# Shaping a nanobody against a Risingsunvirus protein

The target is the Coil containing protein from Risingsunvirus risingsun.

Target sequence: MGEKKEFVVQGVHEYQYNGETHCEAVSDDKAKFWSVYRVDHQGLSSALCDCPTREKAEFIATRLNFVKDIREELNAMLAK

Starting nanobody, numbered sequentially rather than by an antibody scheme: QVQLQESGGGLVQAGGSLTLSCAVSGLNFSTGTVGWFRQAPGKEREFVAAIELPRNFVYYTDSVKGRFTISRDNAKNTVFLQMNSLKPEDTAVYYCAASRGSYLNYYDEPSVYDYWGQGTQVTVSS

This is the structural model for those sequences.
């Protein structure tokens, strides 16, 4: 299952440092919330949404990866 | 043009502290990543810390976690590396680097950083 995934989930710990919010990627046992990230074909990433559980974040990521697969299938059918 | 200028290096005794600054010009601070790398004589450049914008997502190499803190001053386009509990093995030239984007699993790879400063020497005496 070494599939390339455009949408991935990361556990997040958020805290204050000198009056500014900082975030750190952490394991699930330390996470306060889970973010869904979009990663493009070059590895460039951006955060899309924050979820209160990993299950909700994975639900969203799974749906978005499914839509991506449909989009890629349609583009392949229109090419050539 | 993006330009990076490090400052704050110097000589400090073990157990001491230093704050490094990286002034960033020509880069929109609404997105991107700023990282600190270091290179000791005879060694390869190694990752120290990074901060990913705009959420201030921070990353550290294991050997500095708990001792170093990366942060930024959004109003002045400056990134800081607060170095506490310094050890002789922290002696190196410290480089600031920047990328216009964030690379989730590659923040510790020099190749994803497009812009580099000239370096500032940090020397920690025993």
């Amino acid at each position: 299952m070494g599939e390339k995934k455009e949408f991935v989930v990361q556990g997040v710990h958020e805290y204050q440092y000198n009056g500014e919010t900082h975030c750190e990627a952490v394991s699930d046992d330390k996470a306060k919330f889970w973010s869904v990230y979009r990663v493009d074909h070059q590895g460039l990433s951006s955060a899309l949404c924050d979820c209160p559980t990993r299950e909700k974040a994975e639900f969203i990521a799974t749906r978005l990866n499914f839509v991506k697969d449909i989009r890629e299938e349609l583009n392949a059918m229109l090419a050539k | 043009q993006v330009q990076l200028q490090e400052s704050g290096g110097g000589l400090v005794q073990a157990g001491g502290s230093l704050t490094l600054s990286c002034a960033v010009s020509g880069l929109n601070f609404s997105t991107g990543t700023v990282g600190w790398f270091r290179q000791a004589p005879g060694k390869e450049r190694e990752f120290v810390a990074a901060i990913e914008l705009p959420r201030n997502f921070v990353y550290y190499t294991d050997s500095v976690k708990g001792r170093f803190t990366i942060s930024r001053d959004n109003a002045k386009n400056t990134v800081f590396l607060q170095m506490n509990s310094l050890k002789p093995e922290d002696t190196a030239v410290y480089y600031c680097a920047a990328s216009r984007g964030s690379y989730l699993n590659y923040y510790d790879e020099p190749s994803v950083y497009d812009y580099w400063g000239q370096g500032t020497q940090v020397t920690v005496s025993s």

Nothing here is measured in an experiment: the structures and all effects on binding are computed predictions.

## CDR3 beside target residues G43 to S45

The first step is S102V, in the binder's CDR3 loop, where the serine hydrogen-bonds through its backbone to the backbone and side chain of target S45. Carrying S102V, the binder is predicted to be unchanged in binding, so the starting design stays. Valine keeps the backbone-to-backbone bond, which may be what matters most here. The other bond disappears, as does a contact between binder F57 and target A25.

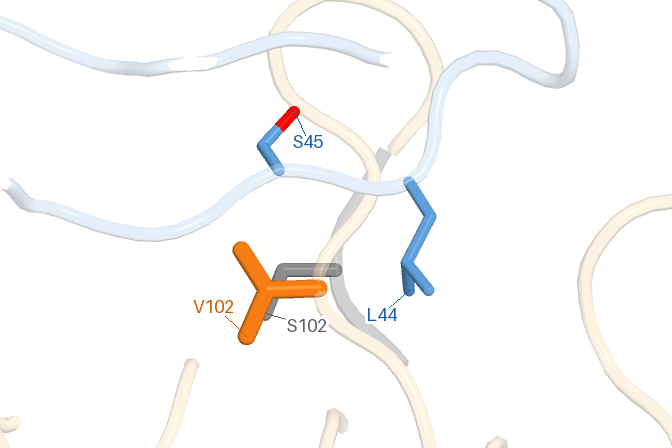
S102V beside target L44 and S45, with the old side chain in gray, the new one in orange and target residues in blue. Here and below, any dashes link polar atoms that lie close in one sampled model; some don't hold up in repeat predictions, and the text doesn't count them.

Next door, Y103D replaces a tyrosine that rests against target G43 and L44. The modelled complex appears less stable than the starting one, and tyrosine stays. The aspartate cannot be placed reliably, but a short, charged group is probably a poor substitute for a ring covering nonpolar surface.

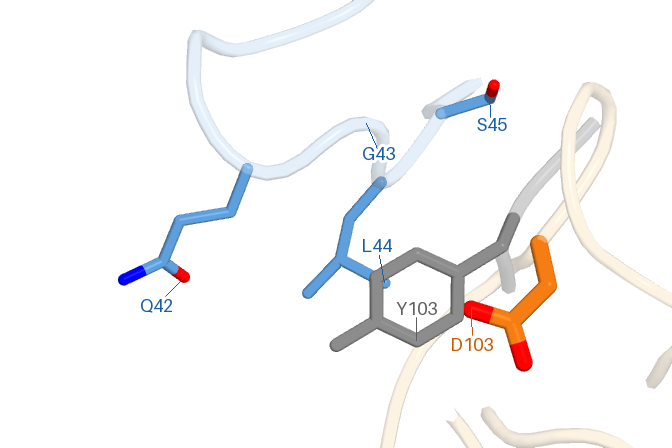
Y103D with target Q42, G43, L44 and S45.

## The target strands facing CDR2 and CDR3

In CDR2, F57M changes a phenylalanine lying against target V12, C23, E24, A25 and Y37. After F57M, the predicted affinity is higher, and this becomes the best design so far. Methionine touches only V12, C23 and E24, so broader contact does not explain the gain. Its flexible, nonpolar chain may fit this patch more comfortably than a rigid ring.

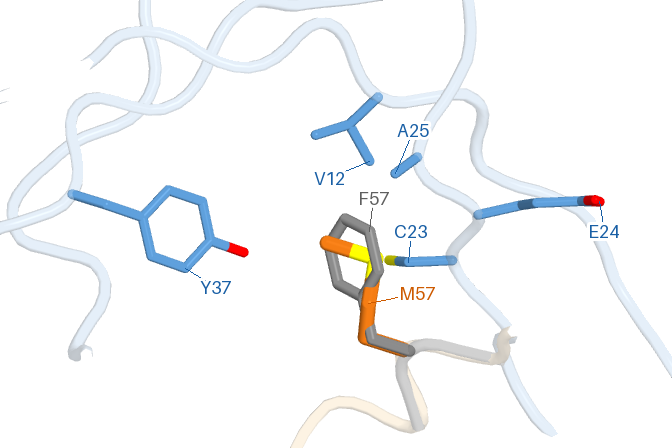
F57M among target V12, C23, E24, A25 and Y37.

S102N returns to the CDR3 serine whose backbone bonds to target S45. Once it is made, the binder is expected to grip about as tightly as the best design so far, and serine stays. Asparagine preserves the same bonds, plausibly because they do not involve the binder's side chain.

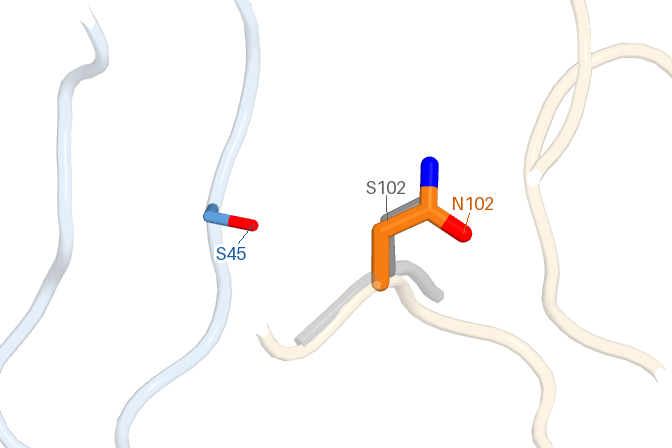
S102N beside target S45.

N56F alters a CDR2 asparagine that hydrogen-bonds to the backbone of target T21, leans on H22 and pairs backbone to backbone with C23. The calculation suggests much poorer binding, and the mutation is dropped. The position of the phenylalanine is uncertain. Its ring cannot supply asparagine's side-chain hydrogen bond and may be too bulky so close to the target strand.

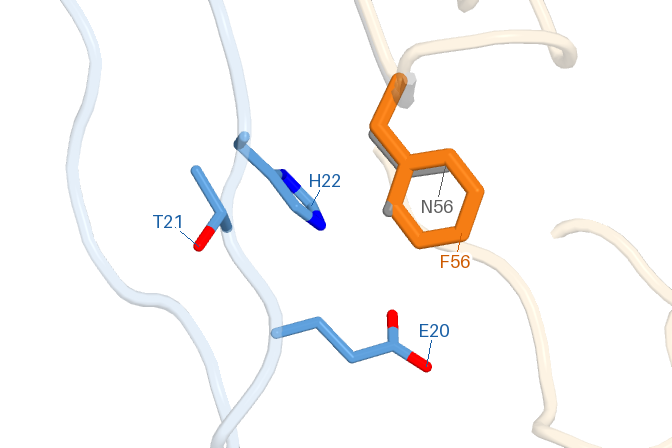
N56F with target E20, T21 and H22.

In CDR3, Y106D replaces a tyrosine that sits against target G43. Carrying Y106D, the binder is predicted to bind better than the best design so far, and the mutation is carried forward. Aspartate only grazes target Q42 and G43, so no new interaction accounts for the gain. Removing a large ring from beside this turn may be what helps.

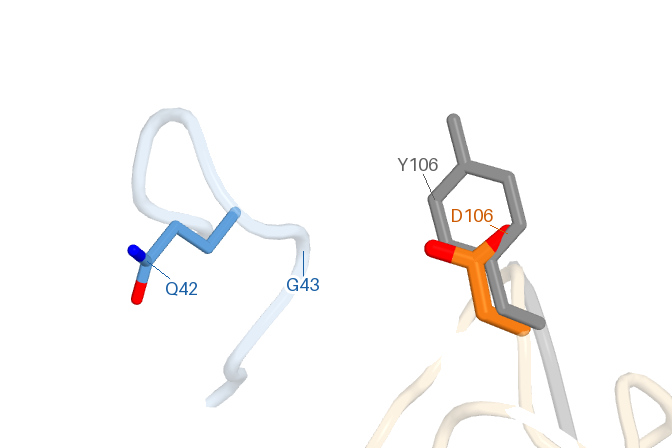
Y106D near target Q42 and G43.

M57T revisits the CDR2 methionine that contacts target V12, C23 and E24. With threonine there, the modelled complex appears far less stable than the best design so far, so methionine stays. Threonine reaches only target C23, which binder R55 now also touches. Given that phenylalanine and methionine both fare better, this position probably needs more nonpolar reach than a short, branched, polar side chain offers.

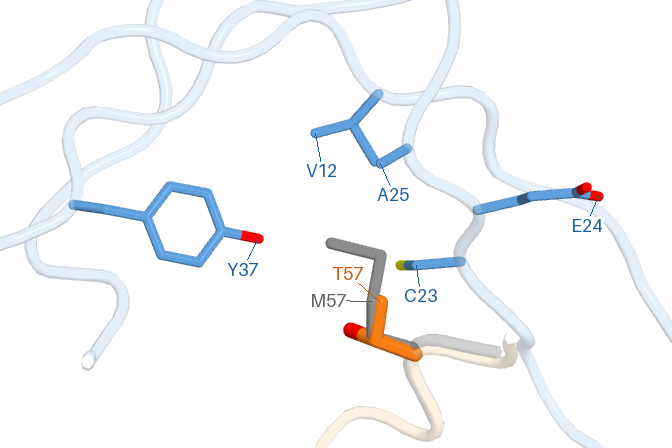
M57T among target V12, C23, E24, A25 and Y37.

S102T adds a methyl group to the CDR3 serine paired with target S45. After this mutation, the computed affinity is about the same, and serine is retained. Threonine keeps the existing bonds and adds one from its side chain to the backbone of target S45, while binder L104 picks up target Q10. An extra hydrogen bond need not help, perhaps because it merely replaces a bond to water.

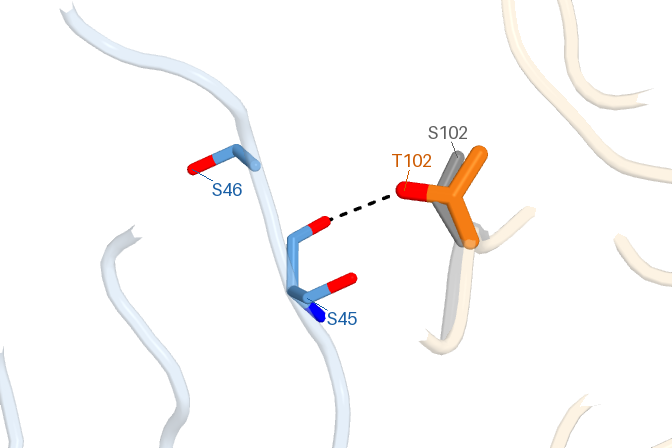
S102T beside target S45 and S46.

## Around target D50, L44 and V39

R55E reverses the charge of a CDR2 arginine that forms a salt bridge with target D50 and hydrogen-bonds to S35 and Y37. Once it is made, the binder is expected to hold the target more loosely than the best design so far, so arginine stays. Glutamate loses these interactions and just brushes target T21 and C23, although binder L104 gains target Q10. The likely problem is that glutamate is shorter, cannot donate hydrogen bonds as arginine does, and shares the negative charge of D50.

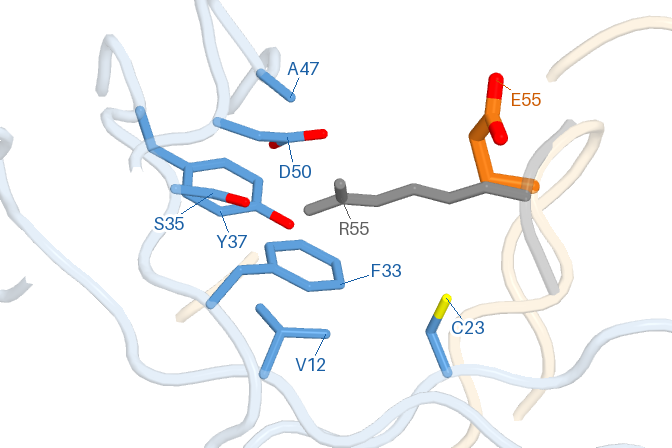
R55E with target residues including C23, S35, Y37 and D50.

G101S gives a side chain to a CDR3 glycine that lightly touches target L44. The prediction suggests poorer binding, and glycine is kept. Serine makes fuller contact with L44, so the contacts do not explain the loss. Glycine may allow a backbone shape that suits the neighbouring CDR3 residues.

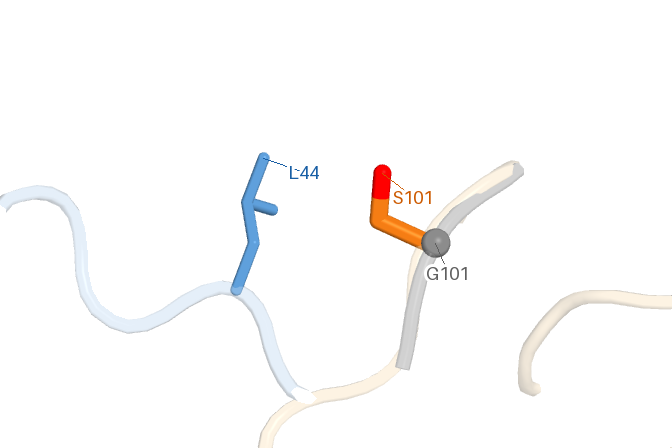
G101S beside target L44.

N105Y changes a CDR3 asparagine that has no consistent contact with the target. Carrying N105Y, the binder shows improved predicted binding and becomes the best design so far. The tyrosine settles against target V39, and binder L104 gains contact with target Q10. The ring probably covers nonpolar surface that asparagine leaves unused.

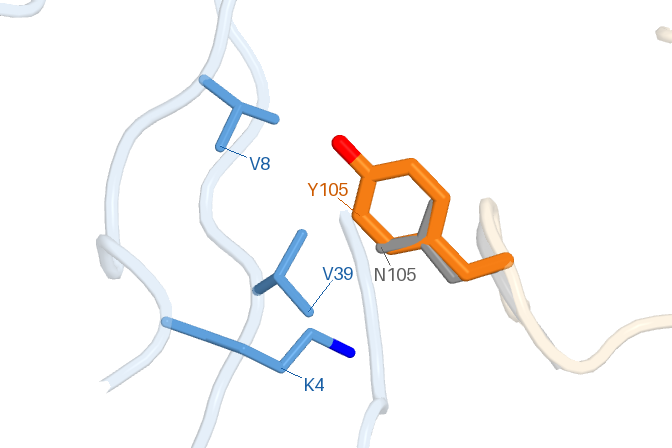
N105Y with target K4, V8 and V39.

## The margins of the binding loops

E109R reverses a charge farther along CDR3, at a glutamate with no lasting hold on the target. The modelled complex appears as stable as the best design so far, and the mutation is not kept. Arginine finds no regular partner either, which suggests that charge matters little here.

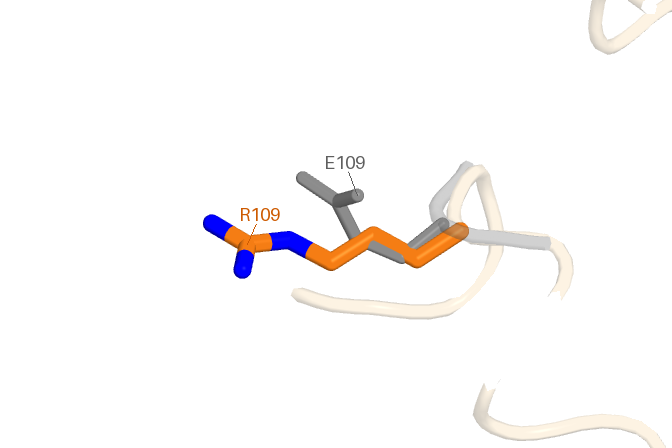
E109R, with no target residue near enough to draw.

L53F enlarges a CDR2 leucine that does not steadily engage the target. After L53F, the predicted affinity is about the same, and leucine stays. The phenylalanine also makes no persistent contact, so its added nonpolar surface presumably goes unused.

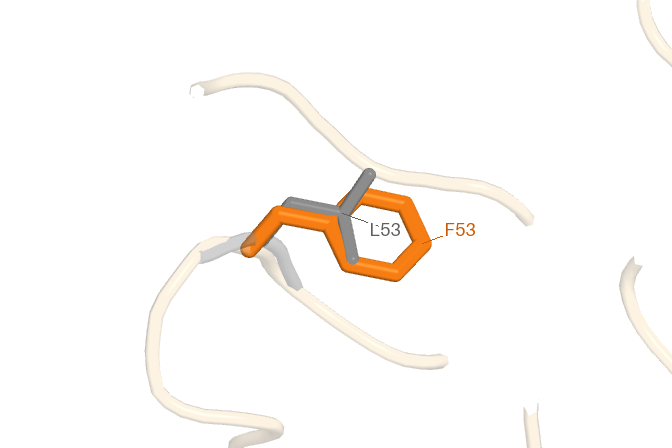
L53F, with no target residue close enough to show.

D106T replaces the CDR3 aspartate that skims target Q42 and G43. With this change, the binder is expected to grip about as tightly as the best design so far, and aspartate remains. Threonine only brushes G43. Elsewhere, binder Y105 gains target V8, and binder S102 loses its bond to the side chain of target S45. Since a neutral residue does as well, the earlier benefit of Y106D probably comes from losing the ring rather than gaining a charge.

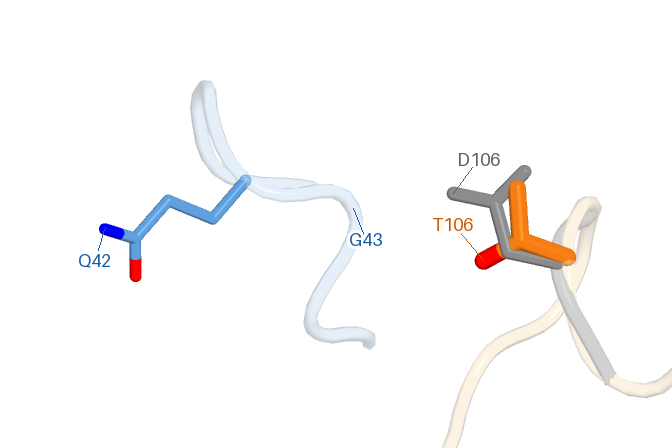
D106T near target Q42 and G43.

## Side chains facing target H22 and Y37

V58Q changes a CDR2 valine that nestles against target H22 and E24 while its backbone pairs with C23. The calculation points to much poorer binding, so valine stays. Glutamine keeps the backbone bond and H22 contact and adds hydrogen bonds to target Y15 and H22, but loses E24. Binder R55 also gains target A47. The new bonds may not repay the cost of burying a polar group and giving up valine's compact, strand-favoring shape.

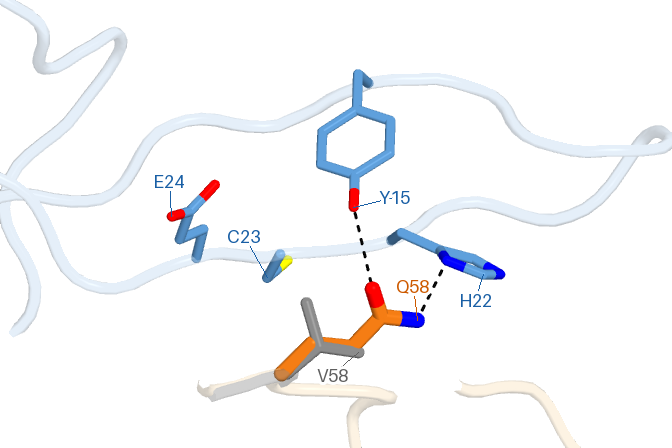
V58Q with target Y15, H22, C23 and E24.

L104S shortens a CDR3 leucine that lies against target Q10 and Y37 and bonds through its backbone to S45. Carrying L104S, the binder is predicted to be greatly impaired relative to the best design so far, and leucine stays. Serine keeps the backbone bond and adds a side-chain bond to S45, and binder Y105 gains target V8. The contacts with Q10 and Y37 vanish, however, suggesting that leucine's nonpolar bulk is worth far more than these additions.

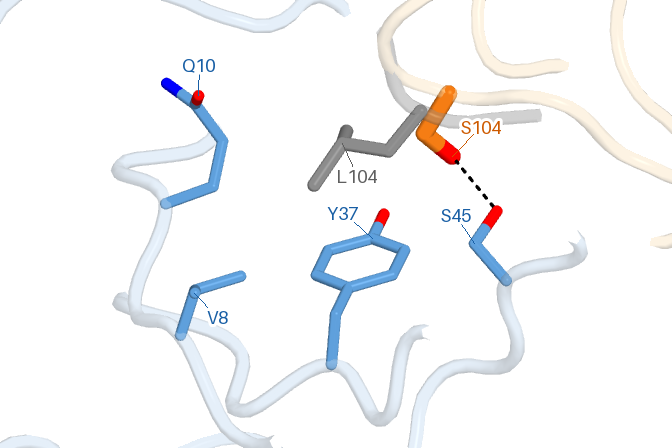
L104S with target V8, Q10, Y37 and S45.

## The interface as a whole

The best design overall carries F57M, N105Y and Y106D. It is predicted to bind far better than the starting nanobody, with moderate confidence in the modelled interface.

Final sequence: QVQLQESGGGLVQAGGSLTLSCAVSGLNFSTGTVGWFRQAPGKEREFVAAIELPRNMVYYTDSVKGRFTISRDNAKNTVFLQMNSLKPEDTAVYYCAASRGSYLYDYDEPSVYDYWGQGTQVTVSS

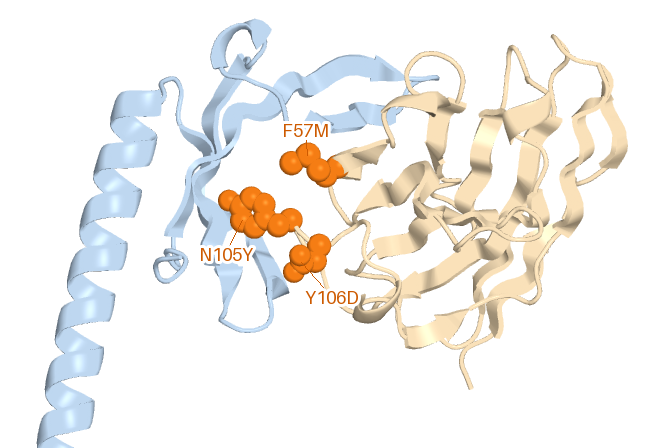
The whole final complex, with the target in pale blue, the binder in pale orange and binder side chains M57, Y105 and D106 as orange spheres.

The predictions favor a binder that pairs its backbone with the target's strands, through N56 and V58 at target C23 and through S102 at target S45. In CDR2, they favor positively charged R55 facing target D50, small polar N56, long and flexible nonpolar M57, and compact V58. Framework residues T69 and S71 rest on target Y17, but their importance is untested.

In CDR3, they favor glycine at 101, followed by large side chains that cover target surface: Y103 on G43 and L44, L104 on Q10 and Y37, and Y105 on V39. Binder position 106 does better with aspartate or threonine than with tyrosine, while the mutations tried at 53, 102 and 109 make little difference.

The predictions argue against an acidic residue at binder position 55 or 103, a bulky ring at 56, and polar replacements at 57, 58 or 104, even when these bring new hydrogen bonds.